Designing a nanobody against a carrier domain-containing protein

The target is a carrier domain-containing protein from Actinoplanes utahensis, and the sequence used here may be just one domain of it. The site is mostly helical. It runs from target R77 to V109, mixing acidic and hydrophobic side chains, and also takes in R53, D55, E57 and E60.

Target sequence: MGMGEAQPTEEAVLAMWAGILPHSPGPGVDFFDAGGQSLHLVQFLQQVYQRYRVDLEVTELFAEEFTARRAAAVIARAMEADAEVDDLADRLADLPEEEVMALLSDQTVEG

Starting nanobody: QVQLVESGGGLVQAGGSLRLSCAASGFSLSRALTAWYRQAPGKEREWVAAIKGSDGSTKYADSVKGRFTISRDNAKNTVYLQMNSLKPEDTAVYYCYVVRYGAYWGQGTQVTVSA

Predicted complex (target, then binder):
Amino acid sequence: MGMGEAQPTEEAVLAMWAGILPHSPGPGVDFFDAGGQSLHLVQFLQQVYQRYRVDLEVTELFAEEFTARRAAAVIARAMEADAEVDDLADRLADLPEEEVMALLSDQTVEG
Amino acid sequence: QVQLVESGGGLVQAGGSLRLSCAASGFSLSRALTAWYRQAPGKEREWVAAIKGSDGSTKYADSVKGRFTISRDNAKNTVYLQMNSLKPEDTAVYYCYVVRYGAYWGQGTQVTVSA
């Protein structure tokens, strides 16, 4: 698994959309306003997985305007979350039980 | 909204078995770190086992190695703790704990092991 894969930028997402959508969308244009449909969305999600190795949450992606800039931010957030899980899992393997409990408790989101 | 629901707890005789389940909604466990913790009355919360959803790798506390098995079913978005050869000292409330985009605790399920 290569950790040196390209960063998800607005420009990278616009390039993906230009290859998927019938017309190259301008900056700031919502995916669906640029003519995107369900098939194009599936193609986009597949390219995101192939390039960045993340599965995006569709509900998060649609929570606001689906622009290339926002899509890039959602991809970056997913990559960071996966890296945080990997880092924690690696530290758990190397830590004494007492320290693992303290570490996990400090990361608790209180409801 | 992320929700974790533990189930499978109960009363069991020493030497018996139980299987706990932690079912998640609101996000996928396939990319999360899921762990089981337990807390006996008057004691601090103790880590029991963990599984990484992406590759299934596991880690166990020494007190449960060989007796407990953590596993996952990504299709059901559920993590399990199979507890065998149960002892009275395993008596506790068992909590599911999940990390991805923050950390989340379930409500807990009571396990009581009688002599």

Residues are numbered sequentially along each chain, not by an antibody scheme. All structures here are computed, as is every judgment that a change strengthens, weakens or preserves binding. Each candidate is made from the working design, the best so far, and replaces it only if predicted to be better.

The R100Y candidate is compared with the starting design, and its predicted binding is worse. Binder R100, in CDR3, lies against target A81 and V85 and forms a salt bridge with D82. Tyrosine keeps only the A81 contact, and small gains nearby apparently cannot replace the charge pair and the packing.

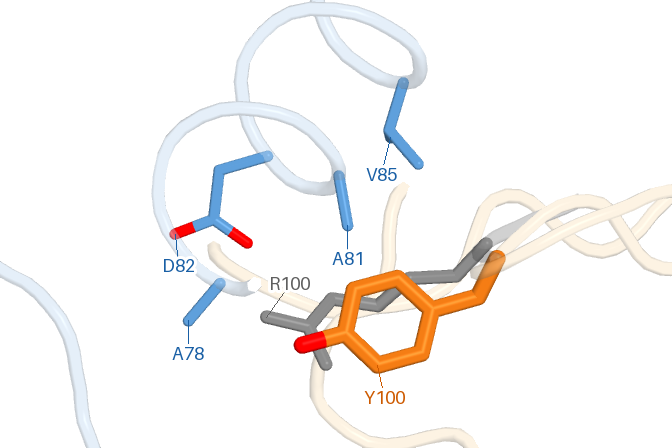
R100Y beside target A78, A81, D82 and V85, with the old side chain gray, the new one orange and target residues blue. Each close-up shows one of several predicted models, with close polar atoms joined by dashes; only those that persist from model to model count as bonds in the text.

Predicted affinity following L33R/R100M/Y101G turns out far lower, with no reliable pose. Binder L33, in CDR1, normally rests on target L88, A89 and L92, and binder Y101 on target R77, A78 and A81. The candidate puts a charge on a hydrophobic patch, removes the charge at 100 and deletes a ring, so the blame cannot be assigned to one change.

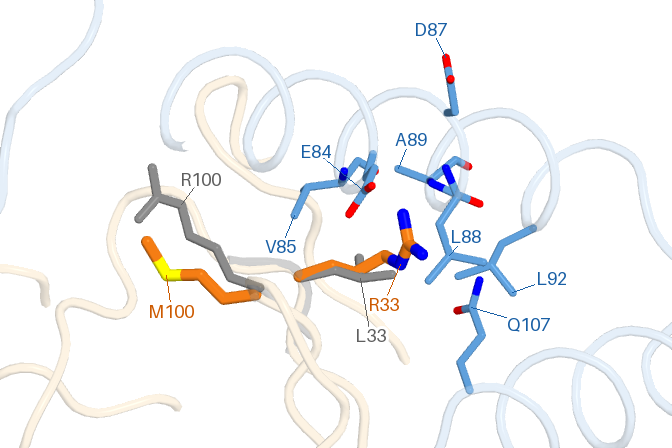
L33R and R100M laid onto the earlier pose, near target E84, V85, L88, A89 and L92.

For L33K, the model expects binding to fall sharply, and it cannot place the binder with confidence. Burying lysine against target L88, A89 and L92 would strip water from its charge, which may be enough to explain the loss.

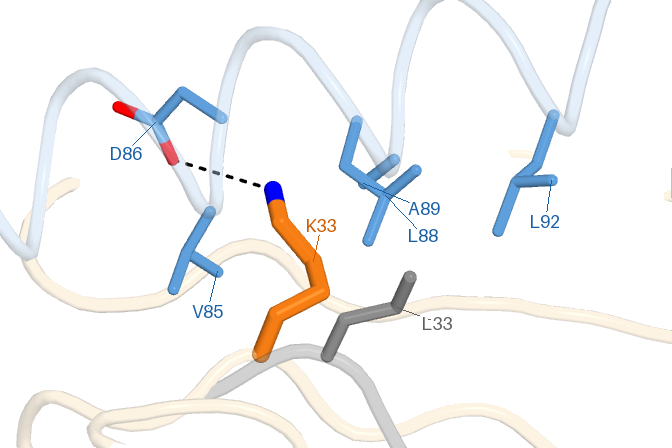
L33K with target V85, D86, L88, A89 and L92.

With L33S, the binder is predicted to bind less readily, again without a dependable pose. Serine is uncharged but small and polar, so merely avoiding charge is not enough. The patch seems to need hydrophobic bulk.

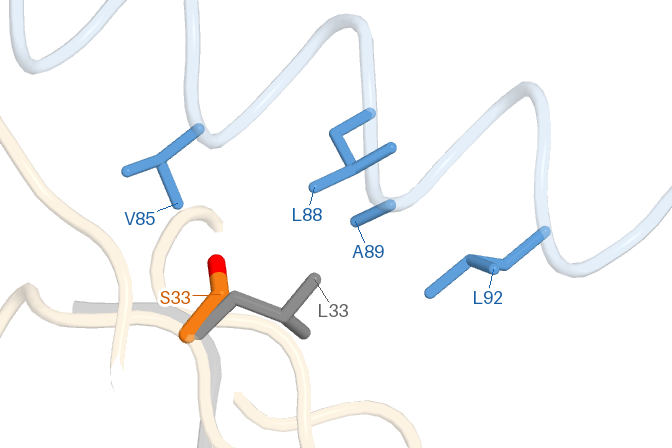
L33S laid onto the earlier pose, near target V85, L88, A89 and L92.

The Y97F/Y101F/A103V candidate is judged far worse in predicted binding, and its placement is uncertain. In CDR3, Y97 touches target L104 and hydrogen-bonds to its backbone, a bond phenylalanine cannot make. But binder Y101 also loses its hydroxyl, and binder A103 grows beside target T108, so the cause remains open.

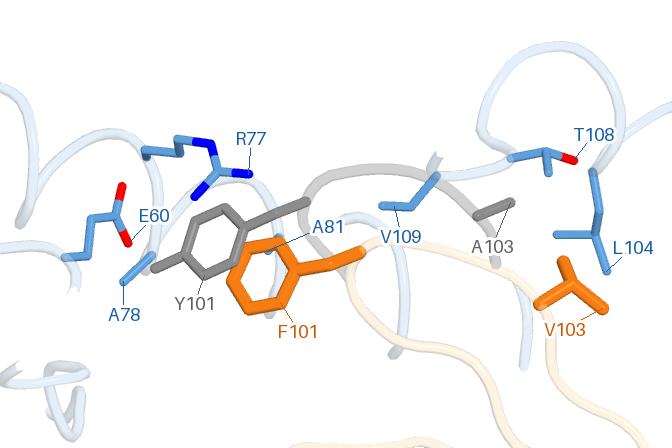
Y101F and A103V with target R77, A78, A81, L104 and T108.

Modelled affinity after R31K is about unchanged. Binder R31, in CDR1, forms salt bridges with target D55 and D82 and a hydrogen bond to the R53 backbone, whereas lysine only leans on D55. The pose shifts, and new contacts from binder W47 and K59 may compensate. The working design keeps arginine.

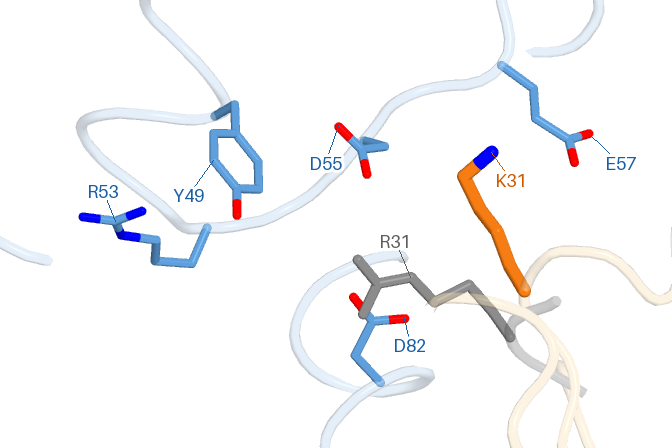
R31K with target R53, D55, E57 and D82.

For L33Q/K52F/Y97L, binding is expected to drop steeply, and no trustworthy pose emerges. Position 33 turns polar, K52 in CDR2 gives up its salt bridge with target D86, and position 97 can no longer hydrogen-bond to target L104. Any of these could contribute.

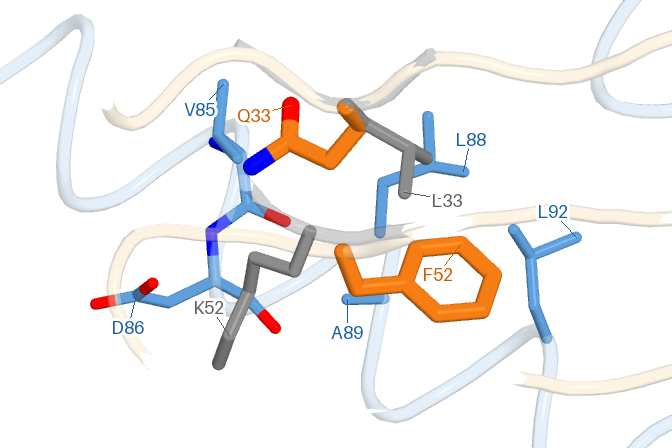
L33Q and K52F laid onto the earlier pose, near target V85, D86, L88, A89 and L92.

Carrying K59I, the binder is predicted to bind about as before. K59, in CDR2, hydrogen-bonds to the backbone of target L92 and L95 and touches L92 and A93. Isoleucine retains only the packing on L92, which suggests that those bonds are dispensable. Lysine stays.

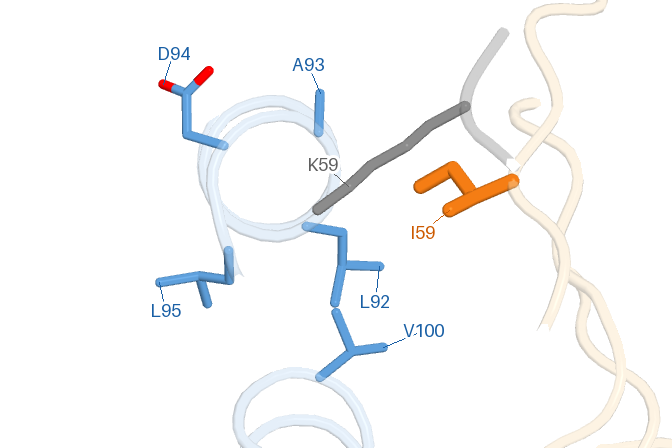
K59I with target L92, A93, D94 and L95.

The A103N candidate is predicted to bind about as well as the working design. Alanine touches target T108, while asparagine touches Q107 instead. This polar loop seems to accept either, and the change is not adopted.

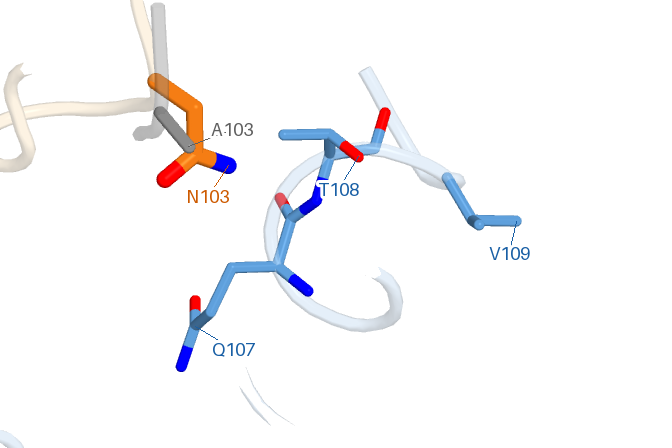
A103N with target Q107, T108 and V109.

Computed affinity following R100K comes out lower. Lysine preserves the charge but only grazes target A81, losing the D82 salt bridge and the V85 contact. Since tyrosine also falls short, the position probably depends on arginine's reach and broad, charged tip.

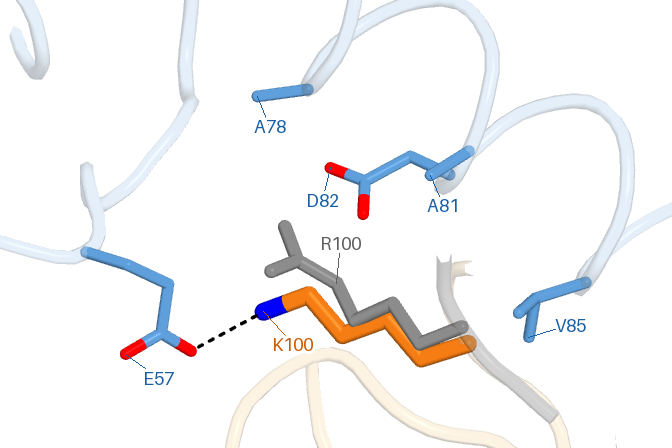
R100K with target A78, A81, D82 and V85.

For V99F, the model expects binding to rise. Valine at this CDR3 position reaches only target L88, while phenylalanine spreads across E84, V85, L88 and Q107. Binder R100 also gains a hydrogen bond to the target A78 backbone. The ring appears to fill space that valine leaves empty, and F99 enters the working design.

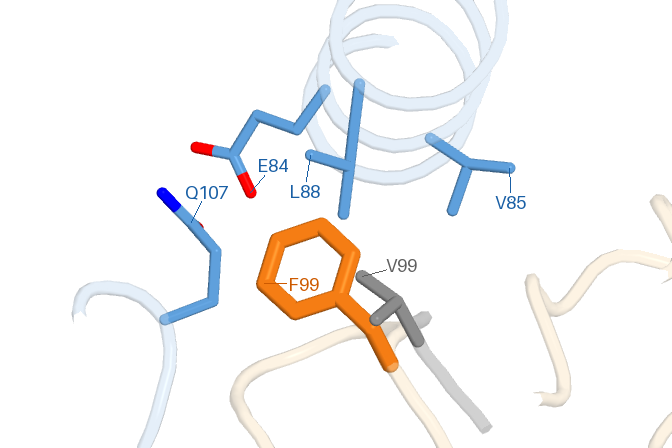
V99F with target E84, V85, L88 and Q107.

With Y101R, the binder is predicted to bind more readily. Tyrosine lies against target R77 and A81. Arginine keeps the A81 contact and reaches target E60 to form a salt bridge, the likely source of the gain. R101 is carried forward alongside F99.

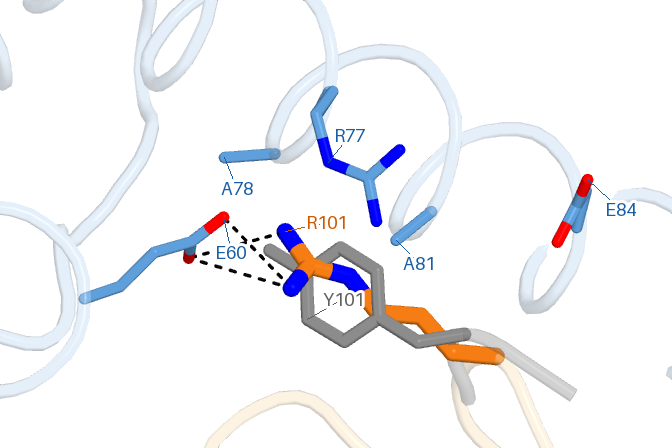
Y101R with target E60, R77, A78, A81 and E84.

The R31L/F99P/Y104E candidate has far worse predicted binding and no settled pose. Leucine cannot pair with target D55 or D82, and proline removes the ring at 99 while constraining the CDR3 backbone. Binder Y104 only brushes target V109, but glutamate there adds negative charge near an acidic target. The separate effects are unknown.

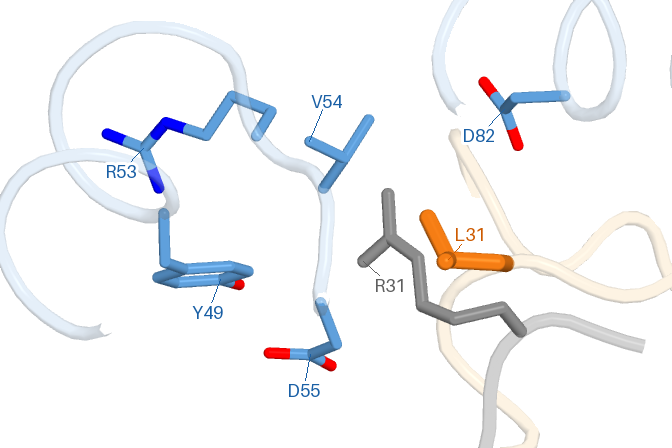
R31L with target Y49, R53, D55 and D82.

Predicted affinity after L33G is far lower, and the model finds no convincing pose. Glycine leaves no side chain to cover target L88 and A89 and may loosen CDR1. As with serine and lysine, giving up a hydrophobic side chain here appears costly.

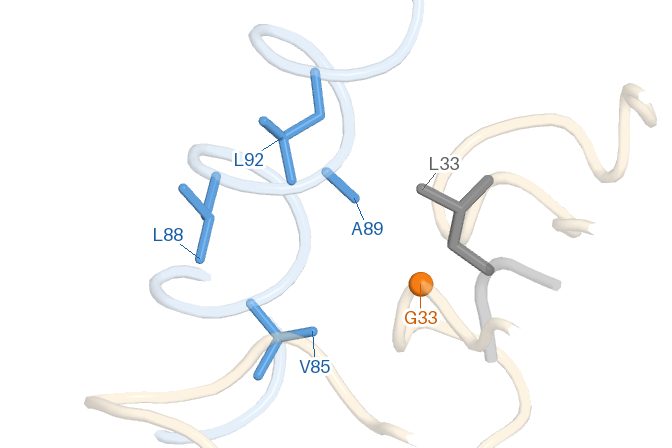
L33G with target V85, L88, A89 and L92.

For K52D, binding is expected to fall a long way, with the pose left uncertain. Binder K52 lies along target V85 and A89 and pairs with D86. Aspartate is shorter and would face D86 with a like charge, probably turning attraction into repulsion.

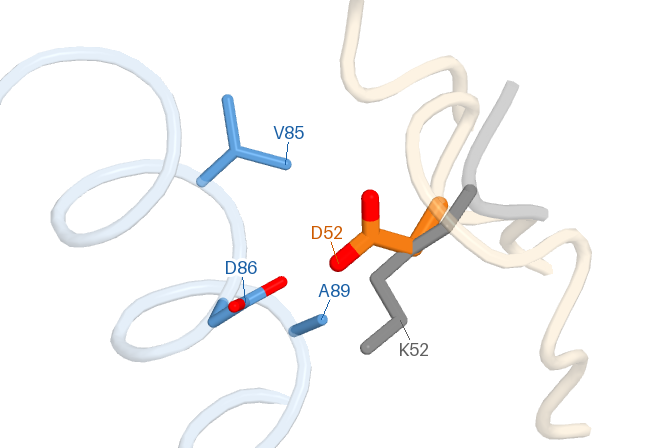
K52D laid onto the earlier pose, near target V85, D86 and A89.

Given L33F/A50W/S54T, the binder is predicted to bind more readily. F33 extends leucine's contacts with target L88 and A89 to L92 and L104. In CDR2, A50 hardly reaches target L92, whereas W50 covers L92 and A93. Binder S54 has no lasting contact, but T54 touches target D82 and V85 and hydrogen-bonds to D86. Framework R45 also gains a hydrogen bond to target S105. All three changes join the working design, though this comparison cannot divide the credit.

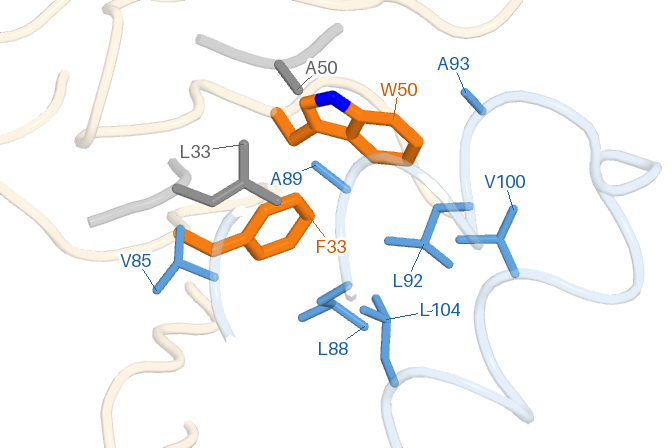
L33F and A50W with target L88, A89, L92, A93 and L104.

The K59E/Y97V/F99W candidate is judged far worse in predicted binding. Binder positions 59 and 97 lose their hydrogen bonds to the backbone of target A93 and L104, respectively. W99 touches more of the target, including A89, L92, L103 and L104, but the pose shifts and binder F33 leaves target L88 and L104. A larger ring with more contacts does not guarantee a better interface, although no single change can be blamed.

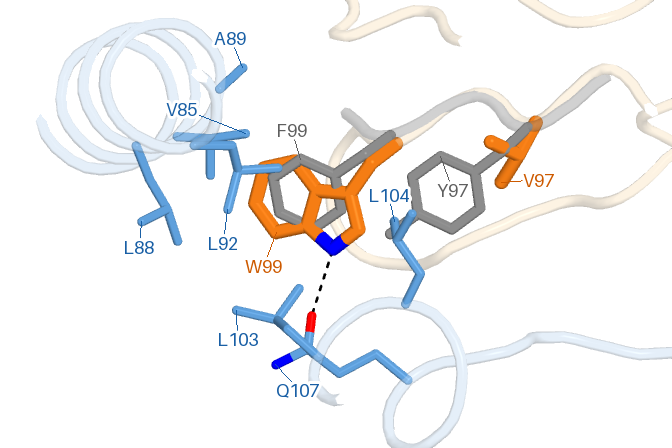
F99W and Y97V, with the old binder laid onto the new pose, near target V85, L88, L92, L103, L104 and Q107.

Modelled affinity following F33L stays about level. Leucine keeps target L88 and A89 but loses L92 and L104, so the ring's extra reach seems to add little. The earlier gain therefore probably owes more to W50, T54 or both. F33 remains.

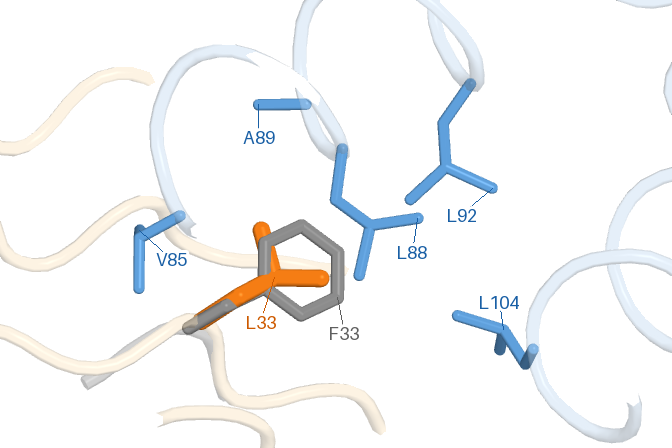
F33L with target V85, L88, A89, L92 and L104.

The best design overall carries L33F/A50W/S54T/V99F/Y101R. It is predicted to bind far better than the starting nanobody, with a confidently modelled interface.

Final nanobody: QVQLVESGGGLVQAGGSLRLSCAASGFSLSRAFTAWYRQAPGKEREWVAWIKGTDGSTKYADSVKGRFTISRDNAKNTVYLQMNSLKPEDTAVYYCYVFRRGAYWGQGTQVTVSA

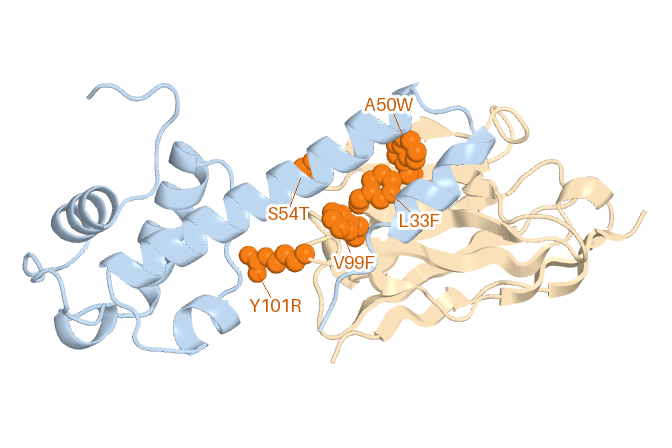
The final complex, with the target pale blue, the binder pale orange and side chains that differ from the start shown as orange spheres.

For this target, the predictions favor hydrophobic cover over V85, L88, A89 and L92. On the binder, that means leucine or phenylalanine at 33 and phenylalanine at 99, with W50 and T54 supported as a pair. Around this center they favor positive side chains facing the target's acids: lysine at 52 for D86, arginine at 100 for D82 and arginine at 101 for E60.

Binder position 31 accepts arginine or lysine, and 59 and 103 each tolerate a substitution. Binder Y97, bonded to the target L104 backbone, is prudent to keep, though it is never changed alone. The predictions argue against lysine, serine or glycine at 33, an acid at 52, and replacing the arginine at 100 with tyrosine or even lysine.